Target, a Tn3 family transposase from Chloroflexota (possibly a single domain): MTAIERTAYPRFTRAPSAKELRELYTPTSAEKDFVNSKVRGASQKFALMILLKVYQRLHYFPEPQTIPGSLIGHVRDSLRLPPEVVPDMVVLQKL

Starting minibinder, 77 residues: SKEKIAERFNSLIKKLFDLFDGDPVKAFSYLSDEDIPLFLYFWLNFESEEDEEKLEEFIERISEIVDEVEEEVEEES

Co-folded model of the target and the binder:
């Protein structure tokens, strides 16, 4: 193990339970309105929402690949996005 | 190195959010609409981006934005 893997920074060590997903990672109406007002594309709205919910709990931006798939799926379902939508920032880079 | 750049990014984000009581919605609401994609791009693409000079340019721009916000918030207090 490297020293980085033993830092005090929080990270996901396991997938959240169904209760944790419902109680801690469900977008509120205000958060949905905010995301919809700041970015236009579905993938960007998805990415921004994930970032907000994760940071609210961790107070740290983890590497995206460490975020549990169940969390990503929960946010996708909460936003009513189709399964092919992924958090992709390539379109925003061009803006 | 990428490790130092990632640590700096998280430090800058913490500094920014602490200006708004640790609330990322309040902090991002303060930012211009064109600044938010820069933060999202960096976060999502950091590990796949091989051009470290490009990453350092992005982190310097982020640092400038955070410094500007801090200055504006202090002048309003």
């Amino acid at each position: 193990m490297t020293a980085i893997e033993r830092t005090a920074y929080p990270r996901f060590t396991r997938a959240p339970s169904a209760k944790e997903l419902r109680e801690l990672y469900t977008p509120t109406s205000a958060e949905k309105d905010f995301v919809n007002s700041k970015v236009r594309g579905a993938s960007q709205k998805f990415a921004l929402m994930i970032l907000l919910k994760v940071y609210q709990r961790l107070h740290y931006f983890p590497e995206p690949q460490t975020i549990p798939g169940s969390l990503i799926g929960h946010v996708r379902d909460s936003l009513r996005l189709p399964p092919e939508v992924v958090p992709d920032m390539v379109v925003l880079q061009k803006l | 190195s990428k490790e130092k750049i990632a640590e700096r990014f998280n430090s800058l984000i913490k500094k920014l959010f602490d200006l708004f009581d640790g609330d990322p919605v309040k902090a991002f609401s303060y930012l211009s609409d064109e600044d938010i994609p820069l933060f999202l791009y960096f976060w999502l693409n950091f590990e796949s981006e091989e051009d470290e000079e490009k990453l350092e340019e992005f982190i310097e721009r982020i640092s400038e934005i955070v410094d500007e916000v801090e200055e504006e918030v202090e002048e309003e207090s």

All structures and binding outcomes described here were computed, and none was measured. The site was largely hydrophobic, comprising the target's helical residues Phe34, Leu48, Leu51, Leu52 and Tyr55 and loops bearing Phe61, Met89 and Leu92, with charged Lys38 and Glu63 alongside. The starting design met it with the first three of its four helices.

Round 1 changed binder Phe58 to Tyr, and predicted binding was essentially preserved. This helix 4 position had made no steady target contact, whereas the tyrosine rested against target Leu95. The contact brought no evident benefit, and the starting design was retained.

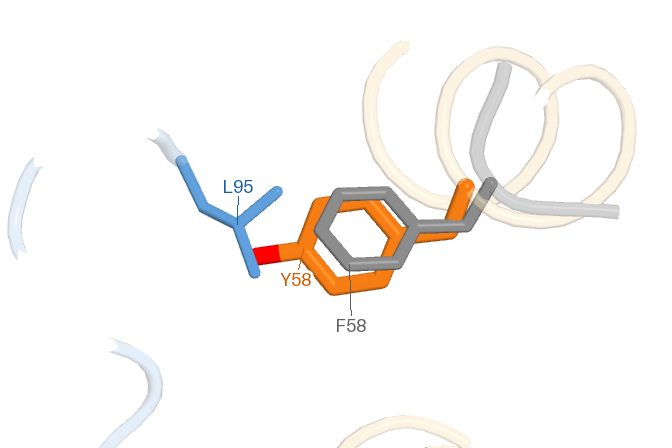
Phe58 to Tyr near target Leu95, with the old side chain gray, the new one orange and target residues blue. Each close-up shows one of several predicted models, with close polar atoms joined by dashes; the text follows the consensus of the predictions, so the two can differ.

In round 2, the Pro24 to Lys and Trp43 to His variant showed poorer predicted binding. Pro24 in helix 2 had touched target Leu52 and Tyr55. Trp43 in helix 3 had lain among target Leu51, Phe61, Pro64 and Ile67 and hydrogen-bonded to the Pro62 backbone. The variant could not be placed reliably and was discarded. Either the added charge or the smaller, more polar ring may have suited these hydrophobic surfaces poorly.

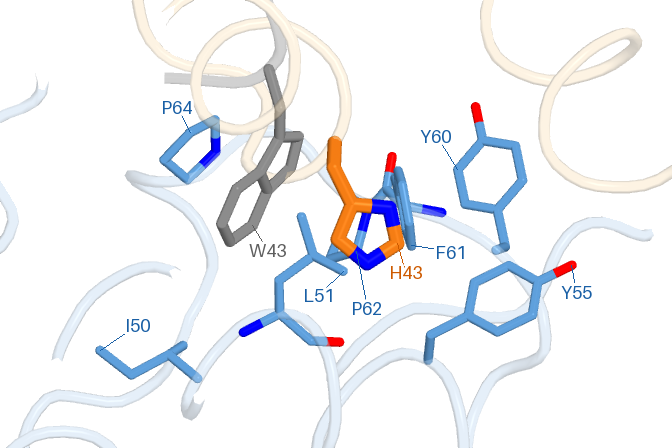
Trp43 to His, overlaid on the earlier design's pose, near target Leu51, Phe61, Pro62 and Pro64.

In round 3, Leu44 to Val was expected to weaken binding. The helix 3 leucine had reached target Ala47, Pro64, Pro87 and Met89, while the variant had no dependable binding orientation and was dropped. Valine is shorter and less favorable in helices, and perhaps could not fill the same space.

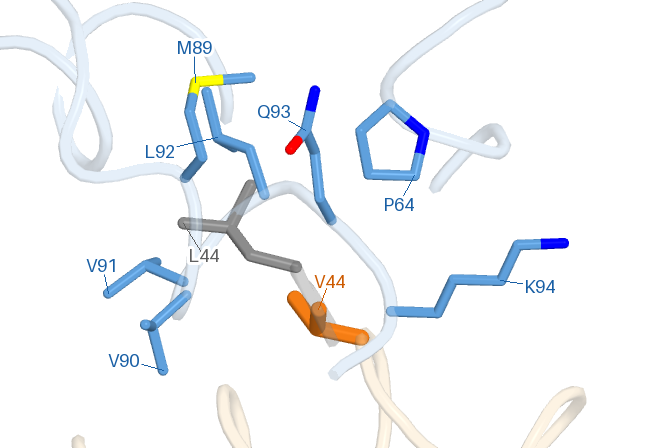
Leu44 to Val, with target Pro64, Met89, Val90 and Leu92.

Round 4 combined Ile13 to Ala with Pro37 to Lys, and modelled binding rose. In helix 1, alanine kept the isoleucine's contact with target Phe61 but lost Tyr55. In helix 3, proline had leaned on target Leu92, whereas lysine only grazed Val39 and Leu92. These contacts did not explain the gain, although removing a proline may have steadied the helix. The pair became the best design so far.

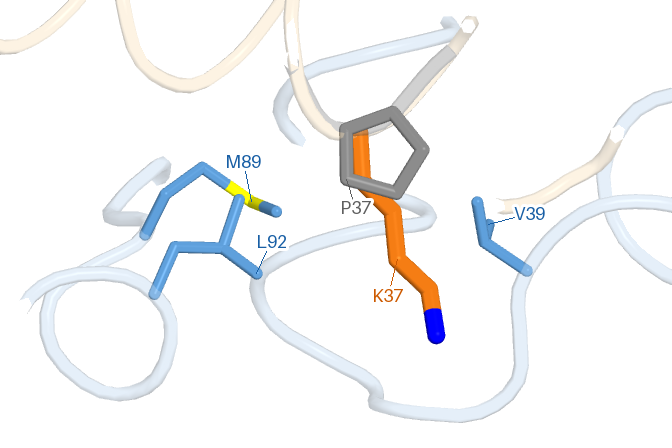
Pro37 to Lys near target Val39, Met89 and Leu92.

With Phe9 to Gln and Asp33 to Glu in round 5, the binder was predicted to associate less readily. Glutamine lost the helix 1 contact with target Phe61. At position 33 in helix 3, the longer glutamate touched target Lys38 and Val39, but the salt bridge moved from Lys38 to Arg40. Either change could have outweighed the contacts gained elsewhere, and neither was kept.

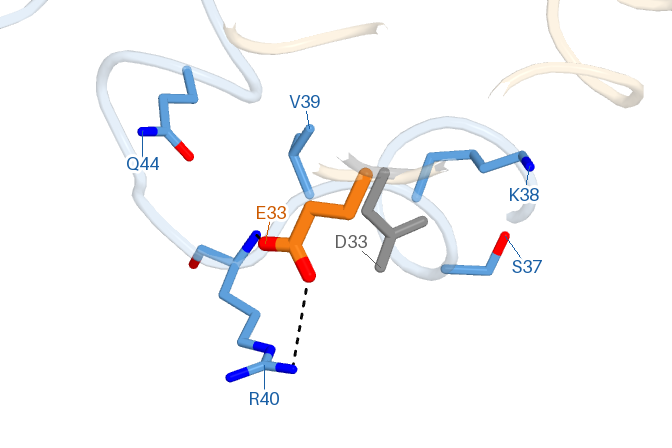
Asp33 to Glu near target Lys38, Val39 and Arg40.

Round 6 paired Tyr41 to Ser with Glu47 to Asp, both in helix 3, and predicted binding was maintained. Serine retained the tyrosine's contact with target Leu92 but not Gln93. Aspartate added a hydrogen bond to target Gln65 yet, like glutamate, sat near the negatively charged Glu63. The best design so far stayed in place.

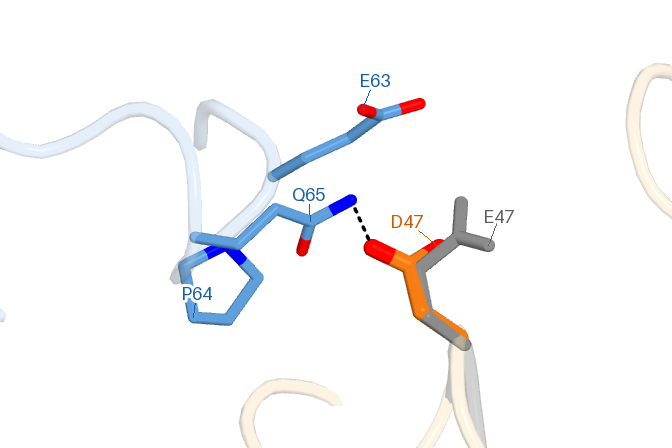
Glu47 to Asp beside target Glu63, Pro64 and Gln65.

In round 7, the Tyr41 to Phe and Glu47 to Trp variant showed about the same computed binding. Phenylalanine likewise touched target Leu92 but not Gln93. Tryptophan removed the like-charge pairing and exchanged target Gln65 for contacts with Tyr9, Glu63 and Pro64. The absence of a net gain suggested that this repulsion was not a major limitation. Neither substitution was adopted.

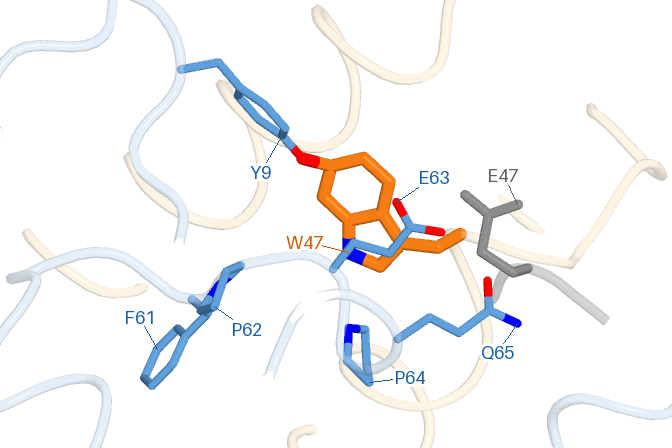
Glu47 to Trp near target Tyr9, Glu63 and Pro64.

In round 8, Ala6 to Leu with Tyr41 to Ser was expected to strengthen binding. Leucine extended from helix 1 to target Glu63, which alanine had not steadily reached, and neighboring binder Glu7 gained a hydrogen bond to target Tyr9. Serine again kept Leu92 and lost Gln93. Better helix 1 contact was a plausible contributor, but neither substitution was tested alone. Both were carried forward.

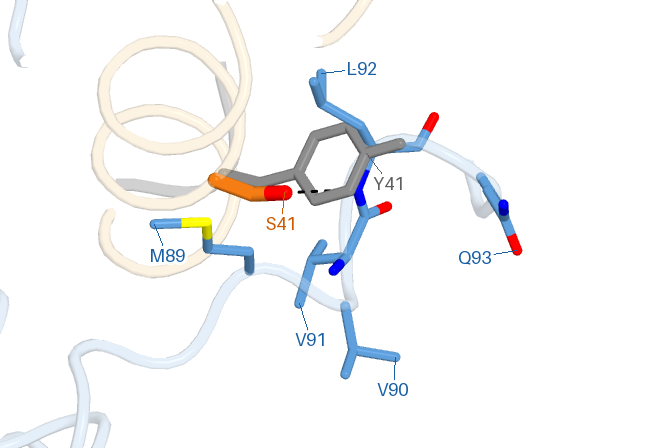
Tyr41 to Ser beside target Met89 through Gln93.

Round 9 introduced Glu7 to Asp and Phe9 to Trp, and modelled binding hardly moved. Aspartate still touched target Tyr9, but the hydrogen bond switched from that residue to Tyr60. Tryptophan met target Phe61 as phenylalanine had, suggesting that either aromatic ring could serve. The pair was not retained.

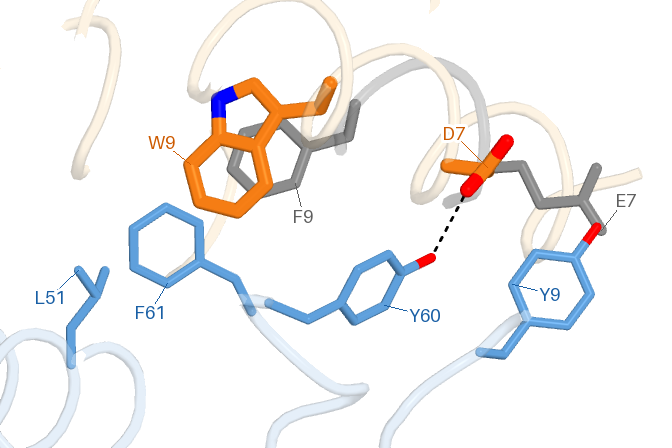
Glu7 to Asp and Phe9 to Trp near target Tyr9, Tyr60 and Phe61.

With Pro24 to Ile and Ser41 to Asp in round 10, the binder was predicted to associate about as readily as the best design so far, which was kept. Isoleucine preserved the proline's nonpolar contacts with target Leu52 and Tyr55. Aspartate lost the serine's contact with target Leu92, at no evident net cost.

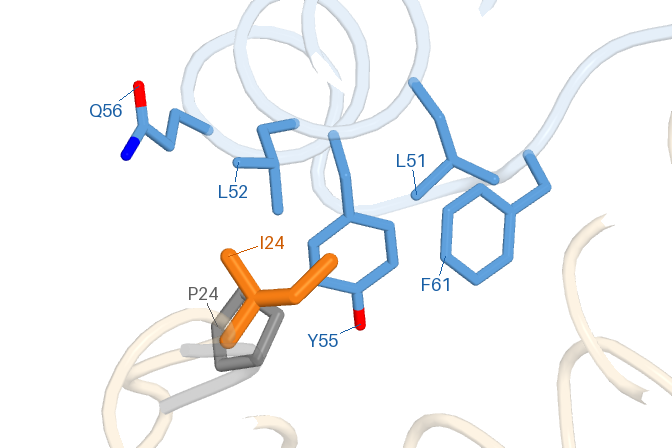
Pro24 to Ile near target Leu52, Tyr55 and Gln56.

Round 11 changed Leu6 to Gly and Ser41 to Thr, and predicted binding diminished. Threonine kept the contact with target Leu92, but glycine lost Glu63, and binder Glu7 no longer engaged target Tyr9. Glycine's flexibility may have loosened helix 1, although a threonine effect could not be excluded. The variant was set aside.

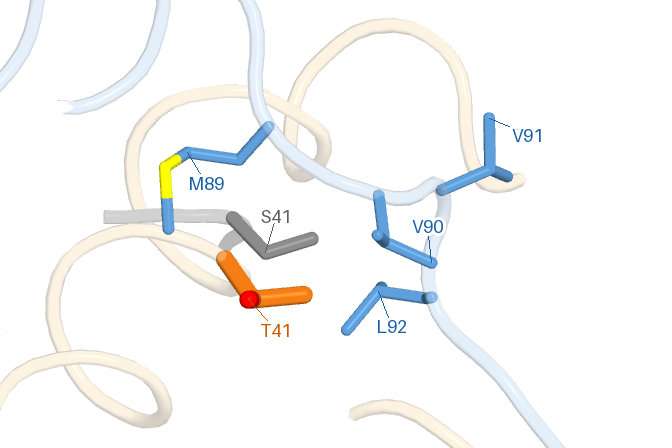
Ser41 to Thr beside target Met89 through Leu92.

In round 12, the Phe17 to Ile and Phe42 to His variant showed little change in predicted binding. Isoleucine in helix 1 met target Tyr55 and Phe61 as the ring had, so an aliphatic side chain appeared sufficient. Position 42 in helix 3 had no steady target contact in either form. Neither substitution was carried forward.

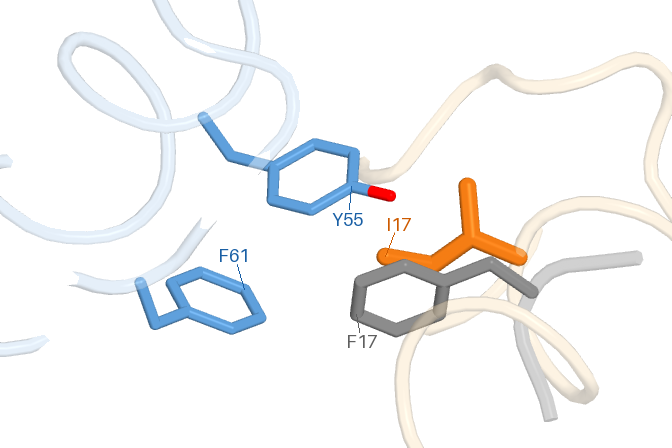
Phe17 to Ile near target Tyr55 and Phe61.

In round 13, Leu44 to Met with Glu57 to Arg was expected to make binding stronger. Methionine kept target Ala47 and Met89 and touched Pro87 in place of Asp88. Its long, flexible side chain may have fitted this mostly nonpolar patch better. In helix 4, arginine brushed target Leu95 where glutamate had made no steady contact, and binder Phe58 also reached Leu95. The two effects could not be separated, and the pair became the best design so far.

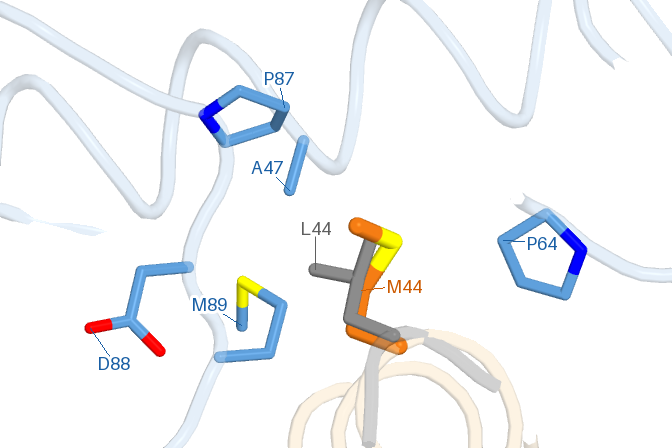
Leu44 to Met among target Ala47, Pro87, Asp88 and Met89.

Round 14 combined Ile36 to Asp with Trp43 to Tyr, and modelled binding fell sharply. Aspartate lost the helix 3 isoleucine's contacts with target Lys38 and Leu48. Tyrosine kept target Leu51, Phe61, Pro64 and the Pro62 backbone hydrogen bond, but missed Ile50 and Ile67. The binder also shifted on the target. Loss of hydrophobic bulk at either position, or both, probably contributed, and the variant was discarded.

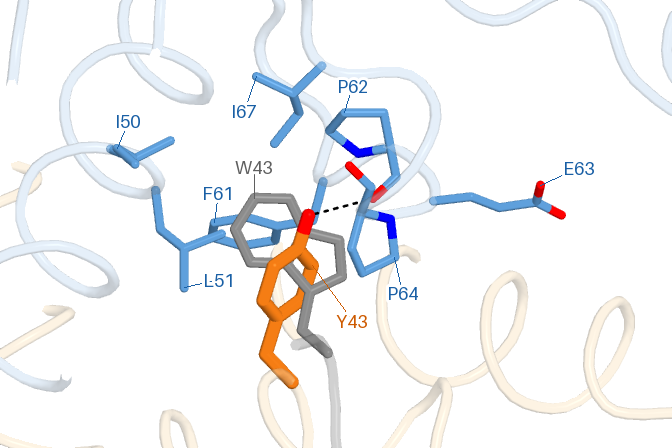
Trp43 to Tyr among target Ile50, Leu51, Phe61, Pro62, Pro64 and Ile67.

With Phe58 to Tyr in round 15, the binder was predicted to associate far more readily. Phenylalanine had touched only target Leu95, whereas tyrosine also met Leu92 and hydrogen-bonded to its backbone, presumably through the added hydroxyl. The same substitution had been neutral in round 1, so its benefit depended on intervening changes. One possibility was that replacing bulky binder Tyr41 had opened access to target Leu92. Tyr58 was carried forward.

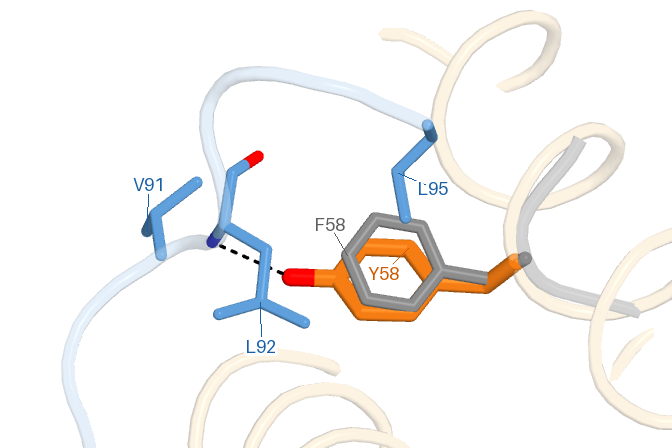
Phe58 to Tyr near target Val91, Leu92 and Leu95.

Round 16 changed Leu6 to Ile and Glu47 to Asp, and predicted binding was reduced. Isoleucine still touched target Glu63. Aspartate added contact with target Pro64 and a hydrogen bond to the Gln65 backbone, but brought its charge close to Glu63, while binder Ser41 lost a hydrogen bond to the target Val90 backbone. Since Asp47 had been tolerated in round 6, charge repulsion alone was an uncertain explanation. Neither substitution was kept.

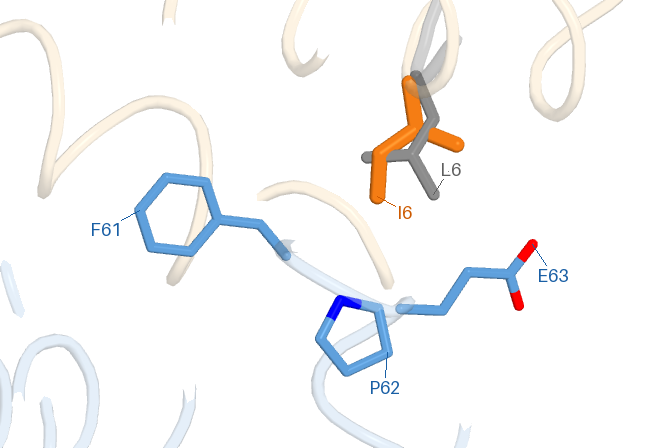
Leu6 to Ile near target Phe61, Pro62 and Glu63.

The best design overall came from round 15 and carried Leu6, Ala13, Lys37, Ser41, Met44, Arg57 and Tyr58. It had a confidently modelled interface and was predicted to bind far better than the starting design.

Final sequence: SKEKILERFNSLAKKLFDLFDGDPVKAFSYLSDEDIKLFLSFWMNFESEEDEEKLERYIERISEIVDEVEEEVEEES

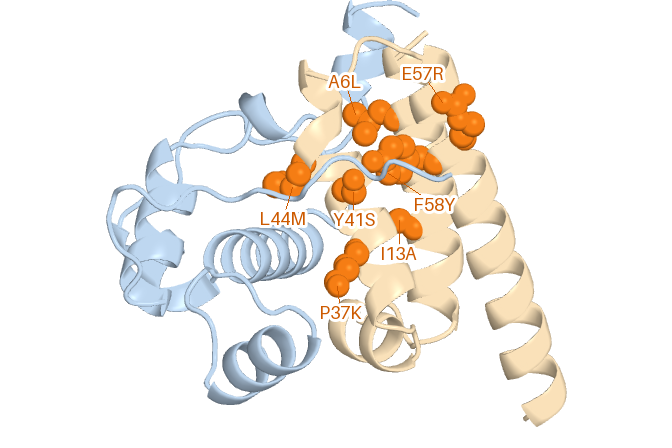
The final complex, with the target pale blue, the binder pale orange and side chains differing from the start as orange spheres.

For this target, the predictions favored a broad hydrophobic face. Binder Trp43 lay among target Ile50, Leu51, Val54, Phe61, Pro64 and Ile67, and Met44 reached Ala47 and Met89. Binder Ile36 and Leu40 covered target Leu48, while Val25 and Phe28, which were never varied, met Phe34. Position 9 accepted either aromatic tested against target Phe61, and positions 17 and 24 accepted isoleucine against Tyr55. Around this face, the favored design placed Leu6 by target Glu63, Asp33 in a salt bridge with Lys38, and Asn10 on the Phe61 backbone. Ser41 and Tyr58 both hydrogen-bonded to the target Leu92 backbone, although Tyr58 helped only once other positions had changed.

The predictions disfavored valine at binder position 44. They also argued against smaller rings at 43, charged residues at 24 or 36, glutamine at 9 and glycine or isoleucine at 6, although each was tested only alongside another substitution.